The target is beta-glucosidase BoGH3A from an unclassified Prevotella, possibly just one domain of it: MSYTTFVYSDLQFSKQKIRADENCVVSCTIRNSGSRSGDEVVQLYIRDELASVSRPMMELKGFQRVNLQAGESKKIEFGITPEMLSMLNEQMQRVVEPGTFRIMIGASANDIRLRGIIEIL

The starting binder is a nanobody (VHH), numbered sequentially along the chain: QVQLVESGGGLVQPGGRLRLSCAASGFTFRIQLMQWYRQSPGTERELVAAILRSSGSADYGDSVKGRFTISRDNAKTTVYLEMNSLKPEDTATYYCSAQDFRGTYWGRGTQVTVSS

Predicted structure:
């Protein structure tokens, strides 16, 4: 494979403890550490750590393509919205339950590079 | 456990149009992202377009923005690539890709040739 390599760093949140109706922003820096330009499809996954109903798990909630020259870096931001955190409860109502959500950024579901947590109050 | 079959490739003149299809079969319920890649002989595979299954949000490679459109039909588990204003530089084998939480699946590809 003659593809370049990407380094993920500097995971940051605008807020890590939020109300169920608030947005927050997660960001990170992607750097092309290889010697060739290339594309990376940067993916945002969310997992509810303590869902009140059984859910399979990591859900892909967003993605952004970046093209970076050798040595180039770019800051990537994802909005995290109530809709992304919502689930159907036992009464078939769409709600955001209090609890811990794992926020993951990577190149695929099997290649997670950065992990963080937000709490819903 | 996911099989992807591309179709719709062929020979077309510059300025022409083609529509590629990629049908997914097997255990498709967990597919979250579908993509089109292309590769010409002697080059690396490049991203053409990607679409999020849940929302339909899409993105494109720089060389095809404004000319290509990705779309999906979740009921058929199918993704499409509408290719307009085709150029000789678009000549490549086009591959469909799908991702679920277990990994990435690839189709066998369909050839698109743009020549006068």
């Amino acid at each position: 494979m003659s593809y370049t390599t990407f380094v993920y760093s500097d995971l940051q949140f605008s807020k890590q403890k939020i109300r169920a109706d608030e947005n927050c922003v997660v960001s990170c820096t992607i750097r092309n550490s290889g010697s060739r330009s290339g594309d990376e499809v940067v993916q945002l996954y969310i997992r509810d750590e303590l869902a009140s109903v059984s859910r399979p798990m990591m859900e892909l909630k967003g993605f952004q393509r970046v093209n970076l020259q050798a040595g180039e870096s770019k800051k990537i931001e994802f909005g995290i919205t109530p809709e992304m955190l919502s689930m159907l409860n036992e009464q078939m109502q769409r709600v955001v339950e209090p609890g811990t959500f794992r926020i993951m950024i990577g190149a695929s579901a099997n290649d997670i590079r950065l992990r963080g947590i937000i709490e819903i109050l | 456990q996911v099989q992807l079959v591309e179709s719709g490739g062929g020979l077309v003149q510059p300025g022409g149009r083609l529509r590629l299809s990629c049908a997914a079969s097997g255990f498709t319920f967990r597919i979250q992202l579908m993509q089109w890649y292309r590769q010409s002989p002697g080059t690396e595979r490049e991203l053409v377009a990607a679409i999020l299954r849940s929302s339909g949000s899409a993105d494109y490679g720089d060389s095809v923005k404004g000319r290509f459109t990705i779309s999906r039909d979740n009921a058929k588990t199918t993704v499409y690539l509408e290719m307009n204003s085709l150029k000789p530089e678009d000549t490549a084998t086009y591959y469909c890709s799908a991702q679920d939480f277990r990994g990435t699946y690839w189709g066998r590809g369909t050839q698109v040739t743009v020549s006068s």

All structures and binding effects here are computed estimates that experiments would have to confirm.

## Variant 1: L52->M

All told, L52->M in the binder's CDR2 was predicted to weaken binding. Neither the starting design nor this variant had a reliable docked position, so there were no contacts to explain the difference. The starting design remained the reference, the best so far.

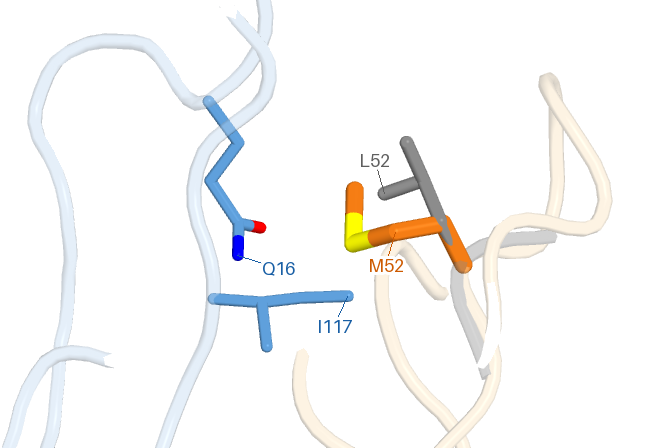
L52->M near target Q16 and I117, with the old binder laid onto the new pose, the old side chain gray, the new one orange and target residues blue. Here and below, any dashes link polar atoms that lie close in one sampled model; the text counts only contacts that most of the models share.

## Variant 2: F101->L

With F101->L in CDR3, affinity was estimated to be higher than the reference's. The binder now settled into a defined position, with L101 against the target's M58. Leucine is still hydrophobic but smaller than phenylalanine, and may have fitted more easily beside that methionine. This variant became the reference.

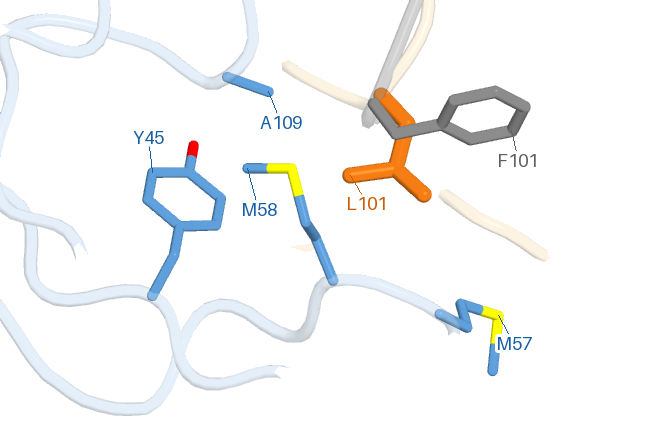
F101->L with target Y45, M57, M58 and A109.

## Variant 3: L52->M

Once L52->M was added to the new reference, predicted affinity was far lower. L52 had rested on the target's L60 and F63, whereas the methionine variant could not be placed with confidence. Both side chains are hydrophobic, so shape may have mattered: methionine is longer and has more flexibility to give up on binding. L52 stayed.

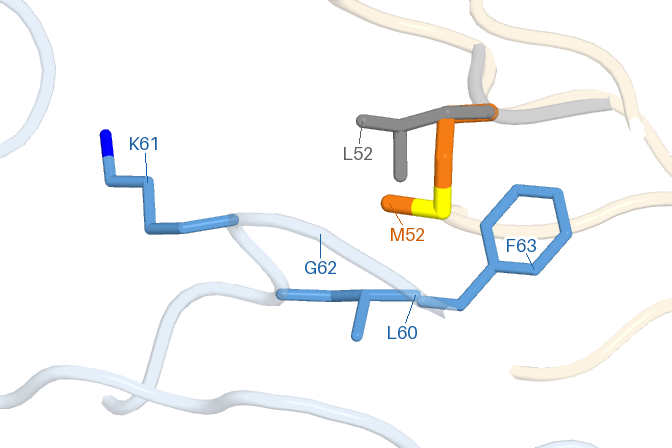
L52->M laid onto the earlier pose, with target L60, K61, G62 and F63.

## Variant 4: I51->P

I51->P, also in CDR2, came out as a large downgrade to predicted binding. I51 had only grazed the target's F63, yet with proline the docking became uncertain. This position usually faces into a nanobody's core, so isoleucine probably mattered as support for CDR2. Proline also removes a backbone hydrogen bond donor. The mutation was dropped.

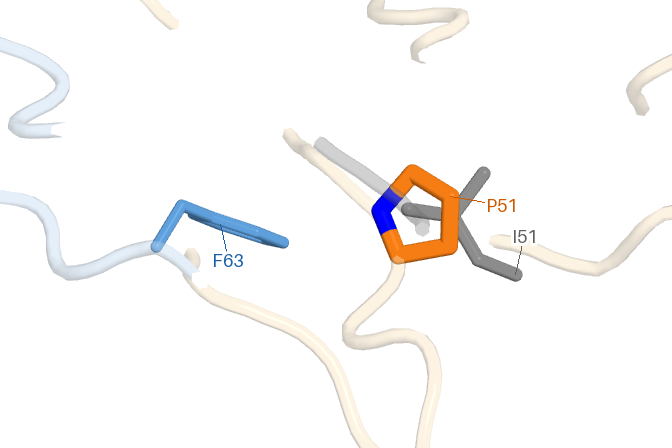
I51->P laid onto the earlier pose, with target F63.

## Variant 5: L33->T

As for L33->T in CDR1, the model had it binding much more loosely. L33 had leaned on the target's L60 and F63, the same pair as the binder's L52, and no dependable pose remained with threonine. A shorter, partly polar side chain probably covered this hydrophobic patch poorly. The reference kept its leucine.

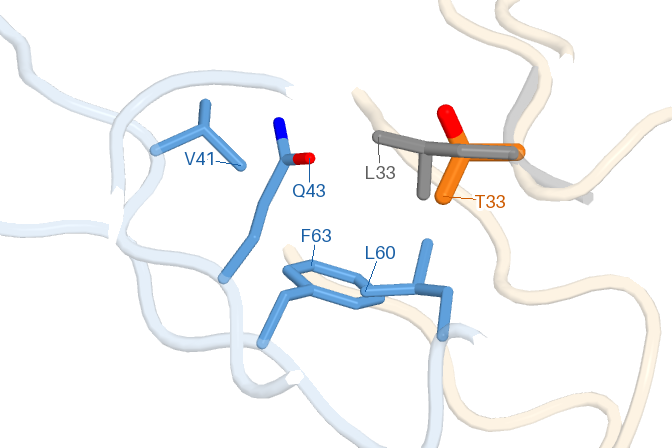
L33->T laid onto the earlier pose, with target V41, Q43, L60 and F63.

## Variant 6: I51->R

Overall, the I51->R variant was predicted to bind far more weakly. The faint contact between I51 and the target's F63 gave way to an unresolved binding position. Arginine is long and charged, a poor occupant for a site that is usually buried. Like proline, it may have disturbed the support beneath CDR2, and it was discarded.

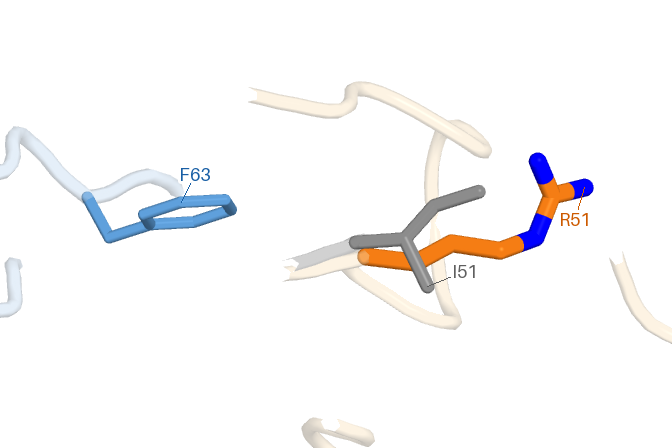
I51->R with target F63.

## Variant 7: L33->G

The L33->G variant's estimated affinity was far below the reference's. Glycine removed the side chain that had covered the target's L60 and F63, and the model no longer placed the binder reliably. As with threonine, lost hydrophobic bulk was the likely cause. The reference was unchanged.

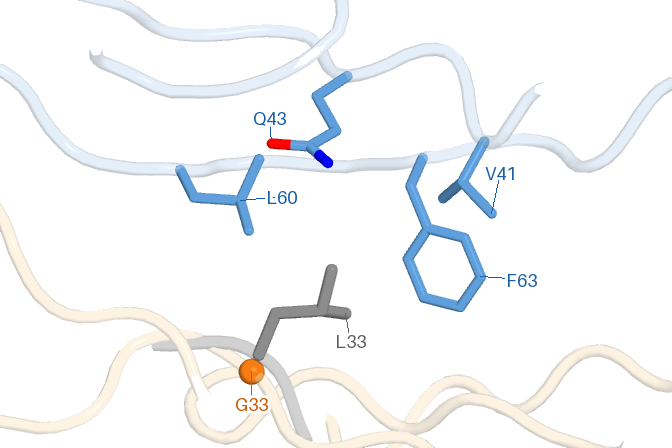
L33->G laid onto the earlier pose, with target V41, Q43, L60 and F63.

## Variant 8: S57->F

With S57->F in CDR2, predicted affinity rose. Serine had scarcely reached the target's F63, while phenylalanine packed against it, plausibly because a broad ring offers more nonpolar surface to an aromatic neighbour. Elsewhere, the backbone of binder L101 gained a hydrogen bond to target N110, and binder D59 lost one to the backbone of target R65. The new reference carried F57 and L101.

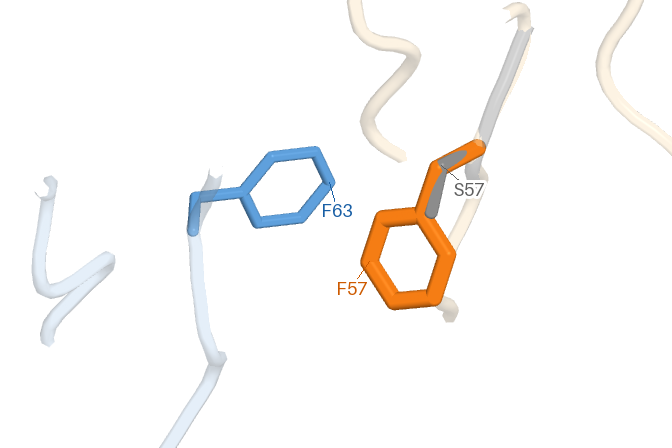
S57->F with target F63.

## Variant 9: Q99->W

Q99->W in CDR3 amounted to a major setback for modelled binding. Q99 had formed a hydrogen bond with the target's Q43, and the tryptophan variant had no convincing pose. Glutamine's amide can both donate and accept hydrogen bonds, which suits another glutamine. Tryptophan may have broken that pairing, crowded the site, or both. Q99 was retained.

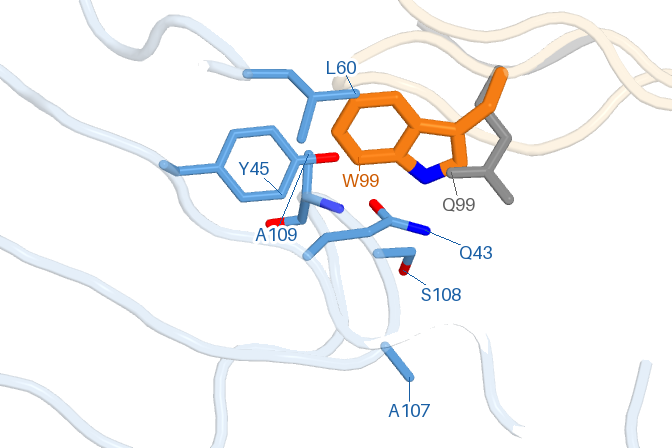
Q99->W laid onto the earlier pose, with target Q43, Y45, L60, A107, S108 and A109.

## Variant 10: A58->P

In the case of A58->P in CDR2, the prediction was much looser binding. Alanine had only brushed the target's F63, but proline left the binder's placement in doubt. So small a contact hardly explained the loss. More likely, proline's constrained backbone distorted the stretch that presents the binder's F57 and D59. Alanine stayed.

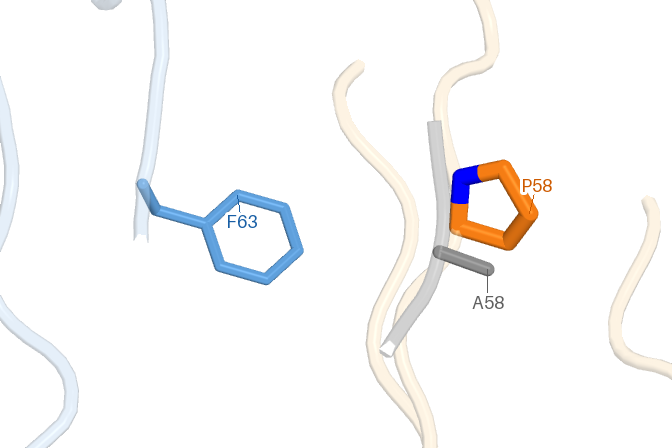
A58->P with target F63.

## Variant 11: L33->M

On balance, L33->M was predicted to bind more weakly. Methionine kept leucine's contacts with the target's L60 and F63 and also reached its V41 and Q43. The backbone of binder R45 gained a hydrogen bond to target Y3, while that of binder L101 lost its bond to target N110.

Hydrophobic bulk seemed to preserve the pose where threonine and glycine had not, though the longer chain may have shifted the fit. Touching more of the target did not help, and L33 remained.

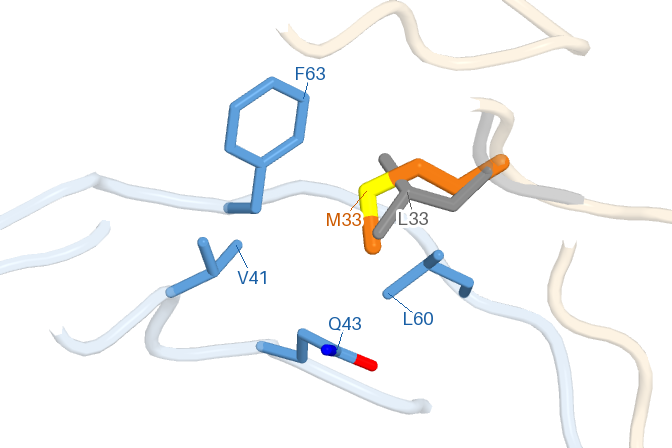
L33->M with target V41, Q43, L60 and F63.

## Variant 12: R53->M

Affinity with R53->M in CDR2 was estimated to be far higher than the reference's. Neither arginine nor methionine made a stable contact with the target, so the contacts did not explain the gain. Removing a positive charge or changing the loop's preferred shape might have contributed, but both ideas are speculative. M53 joined F57 and L101 in the reference.

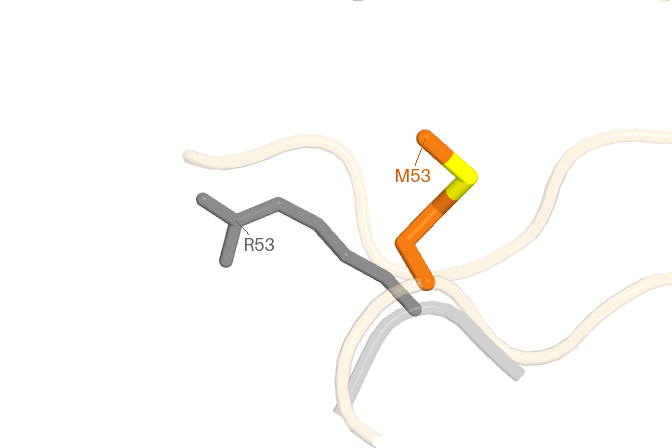
R53->M, with no target residue close enough to be drawn.

## Variant 13: R102->H

After R102->H in CDR3, expected affinity was lower. Both residues made a hydrogen bond to the target's N110 through their backbone, a bond that needs no particular side chain. Arginine's length or charge may have helped indirectly, but the unchanged contact offered no explanation. The reference kept R102.

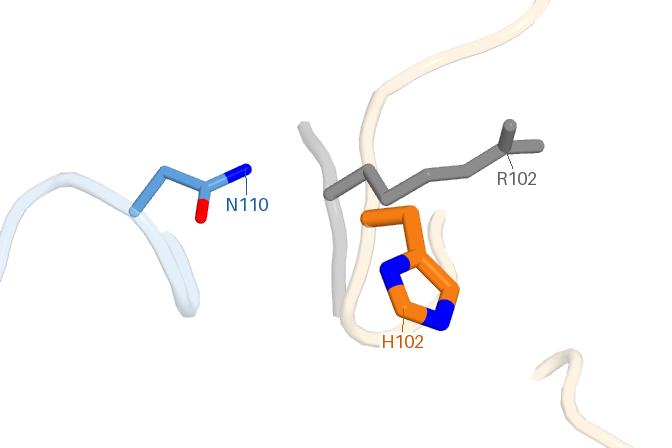
R102->H with target N110.

## Variant 14: F57->P and L101->G

Pairing F57->P in CDR2 with L101->G in CDR3 was a steep downgrade to computed binding. Binder F57 had rested on target F63, and binder L101 on target M58, but the double variant had no trustworthy pose. Each mutation removed hydrophobic surface and changed the backbone's freedom, proline reducing it and glycine increasing it. Their effects could not be separated, and neither was kept.

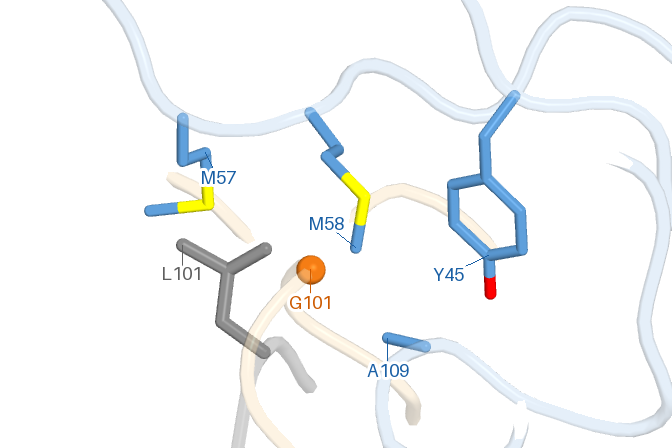
L101->G with target Y45, M57, M58 and A109.

## Variant 15: L52->H and F57->Y

For L52->H and F57->Y together, both in CDR2, the model predicted tighter binding. H52 kept leucine's packing on the target's L60 and F63, extended it to K61, and added a hydrogen bond to the backbone of target L60. Y57 lay against F63 as phenylalanine had. Elsewhere, binder D59 gained packing and a salt bridge with target R65, while binder L47 lost contact with target V41.

Histidine's compact ring can both pack and form a good hydrogen bond, which may suit this site better than leucine or methionine. Still, neither mutation was tested alone, so the credit belonged to the pair. Both entered the reference.

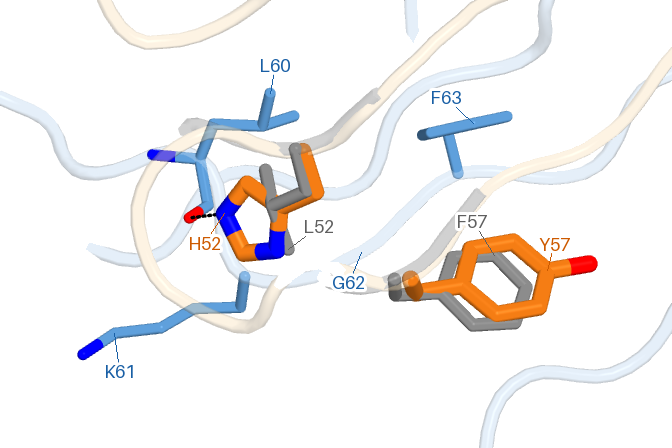
L52->H and F57->Y with target L60, K61, G62 and F63.

## Variant 16: L33->G

Taken as a whole, L33->G on this updated reference was predicted to bind far more weakly. L33 had still been packed against the target's L60 and F63, and glycine again left the docking unresolved. The changes in CDR2 apparently could not make up for a gap over that patch, so leucine was kept.

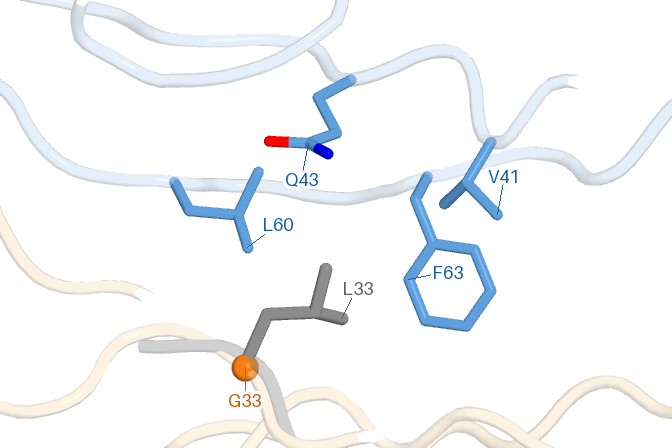
L33->G laid onto the earlier pose, with target V41, Q43, L60 and F63.

## What the predictions favor

The best design overall was variant 15, carrying L52->H, R53->M, S57->Y and F101->L relative to the start. It had a confidently modelled interface and far stronger predicted binding than the starting design.

Its sequence: QVQLVESGGGLVQPGGRLRLSCAASGFTFRIQLMQWYRQSPGTERELVAAIHMSSGYADYGDSVKGRFTISRDNAKTTVYLEMNSLKPEDTATYYCSAQDLRGTYWGRGTQVTVSS

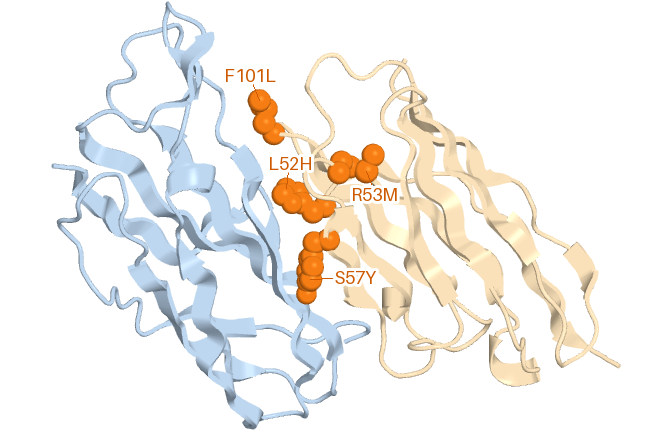
The whole final complex, with the target pale blue, the binder pale orange and the side chains that differ from the start as orange spheres.

Above all, the predictions favor covering the target's L60 and F63. The binder's L33 and H52 touched both, while its A50, Y57 and D59 also packed on F63. That suggests leucine at binder position 33, an aromatic ring at 57, and at 52 a compact side chain that can pack and ideally hydrogen bond. The backbone of target L60 took hydrogen bonds from both H52 and Q32 of the binder.

Around that patch, the modelled interface favors polar and charged partners. Binder Q99 paired with target Q43, and the backbone of binder R102 with target N110. Salt bridges joined binder D59 and D62 to target R65, binder E44 to target R36, and binder R30 to target E59, though none was probed by mutation. The framework also contributed through L47, against target D39 and R65, and the backbone of Y60, bonded to target R65. Binder K65 sat near that same arginine, a possible source of repulsion.

The predictions also favor binder M53, I51 and L101, although none had a notable contact in the final model. They argue against small residues at binder position 33, methionine at 33 or 52, proline at 51 or 58, arginine at 51 or 53, tryptophan at 99 and histidine at 102.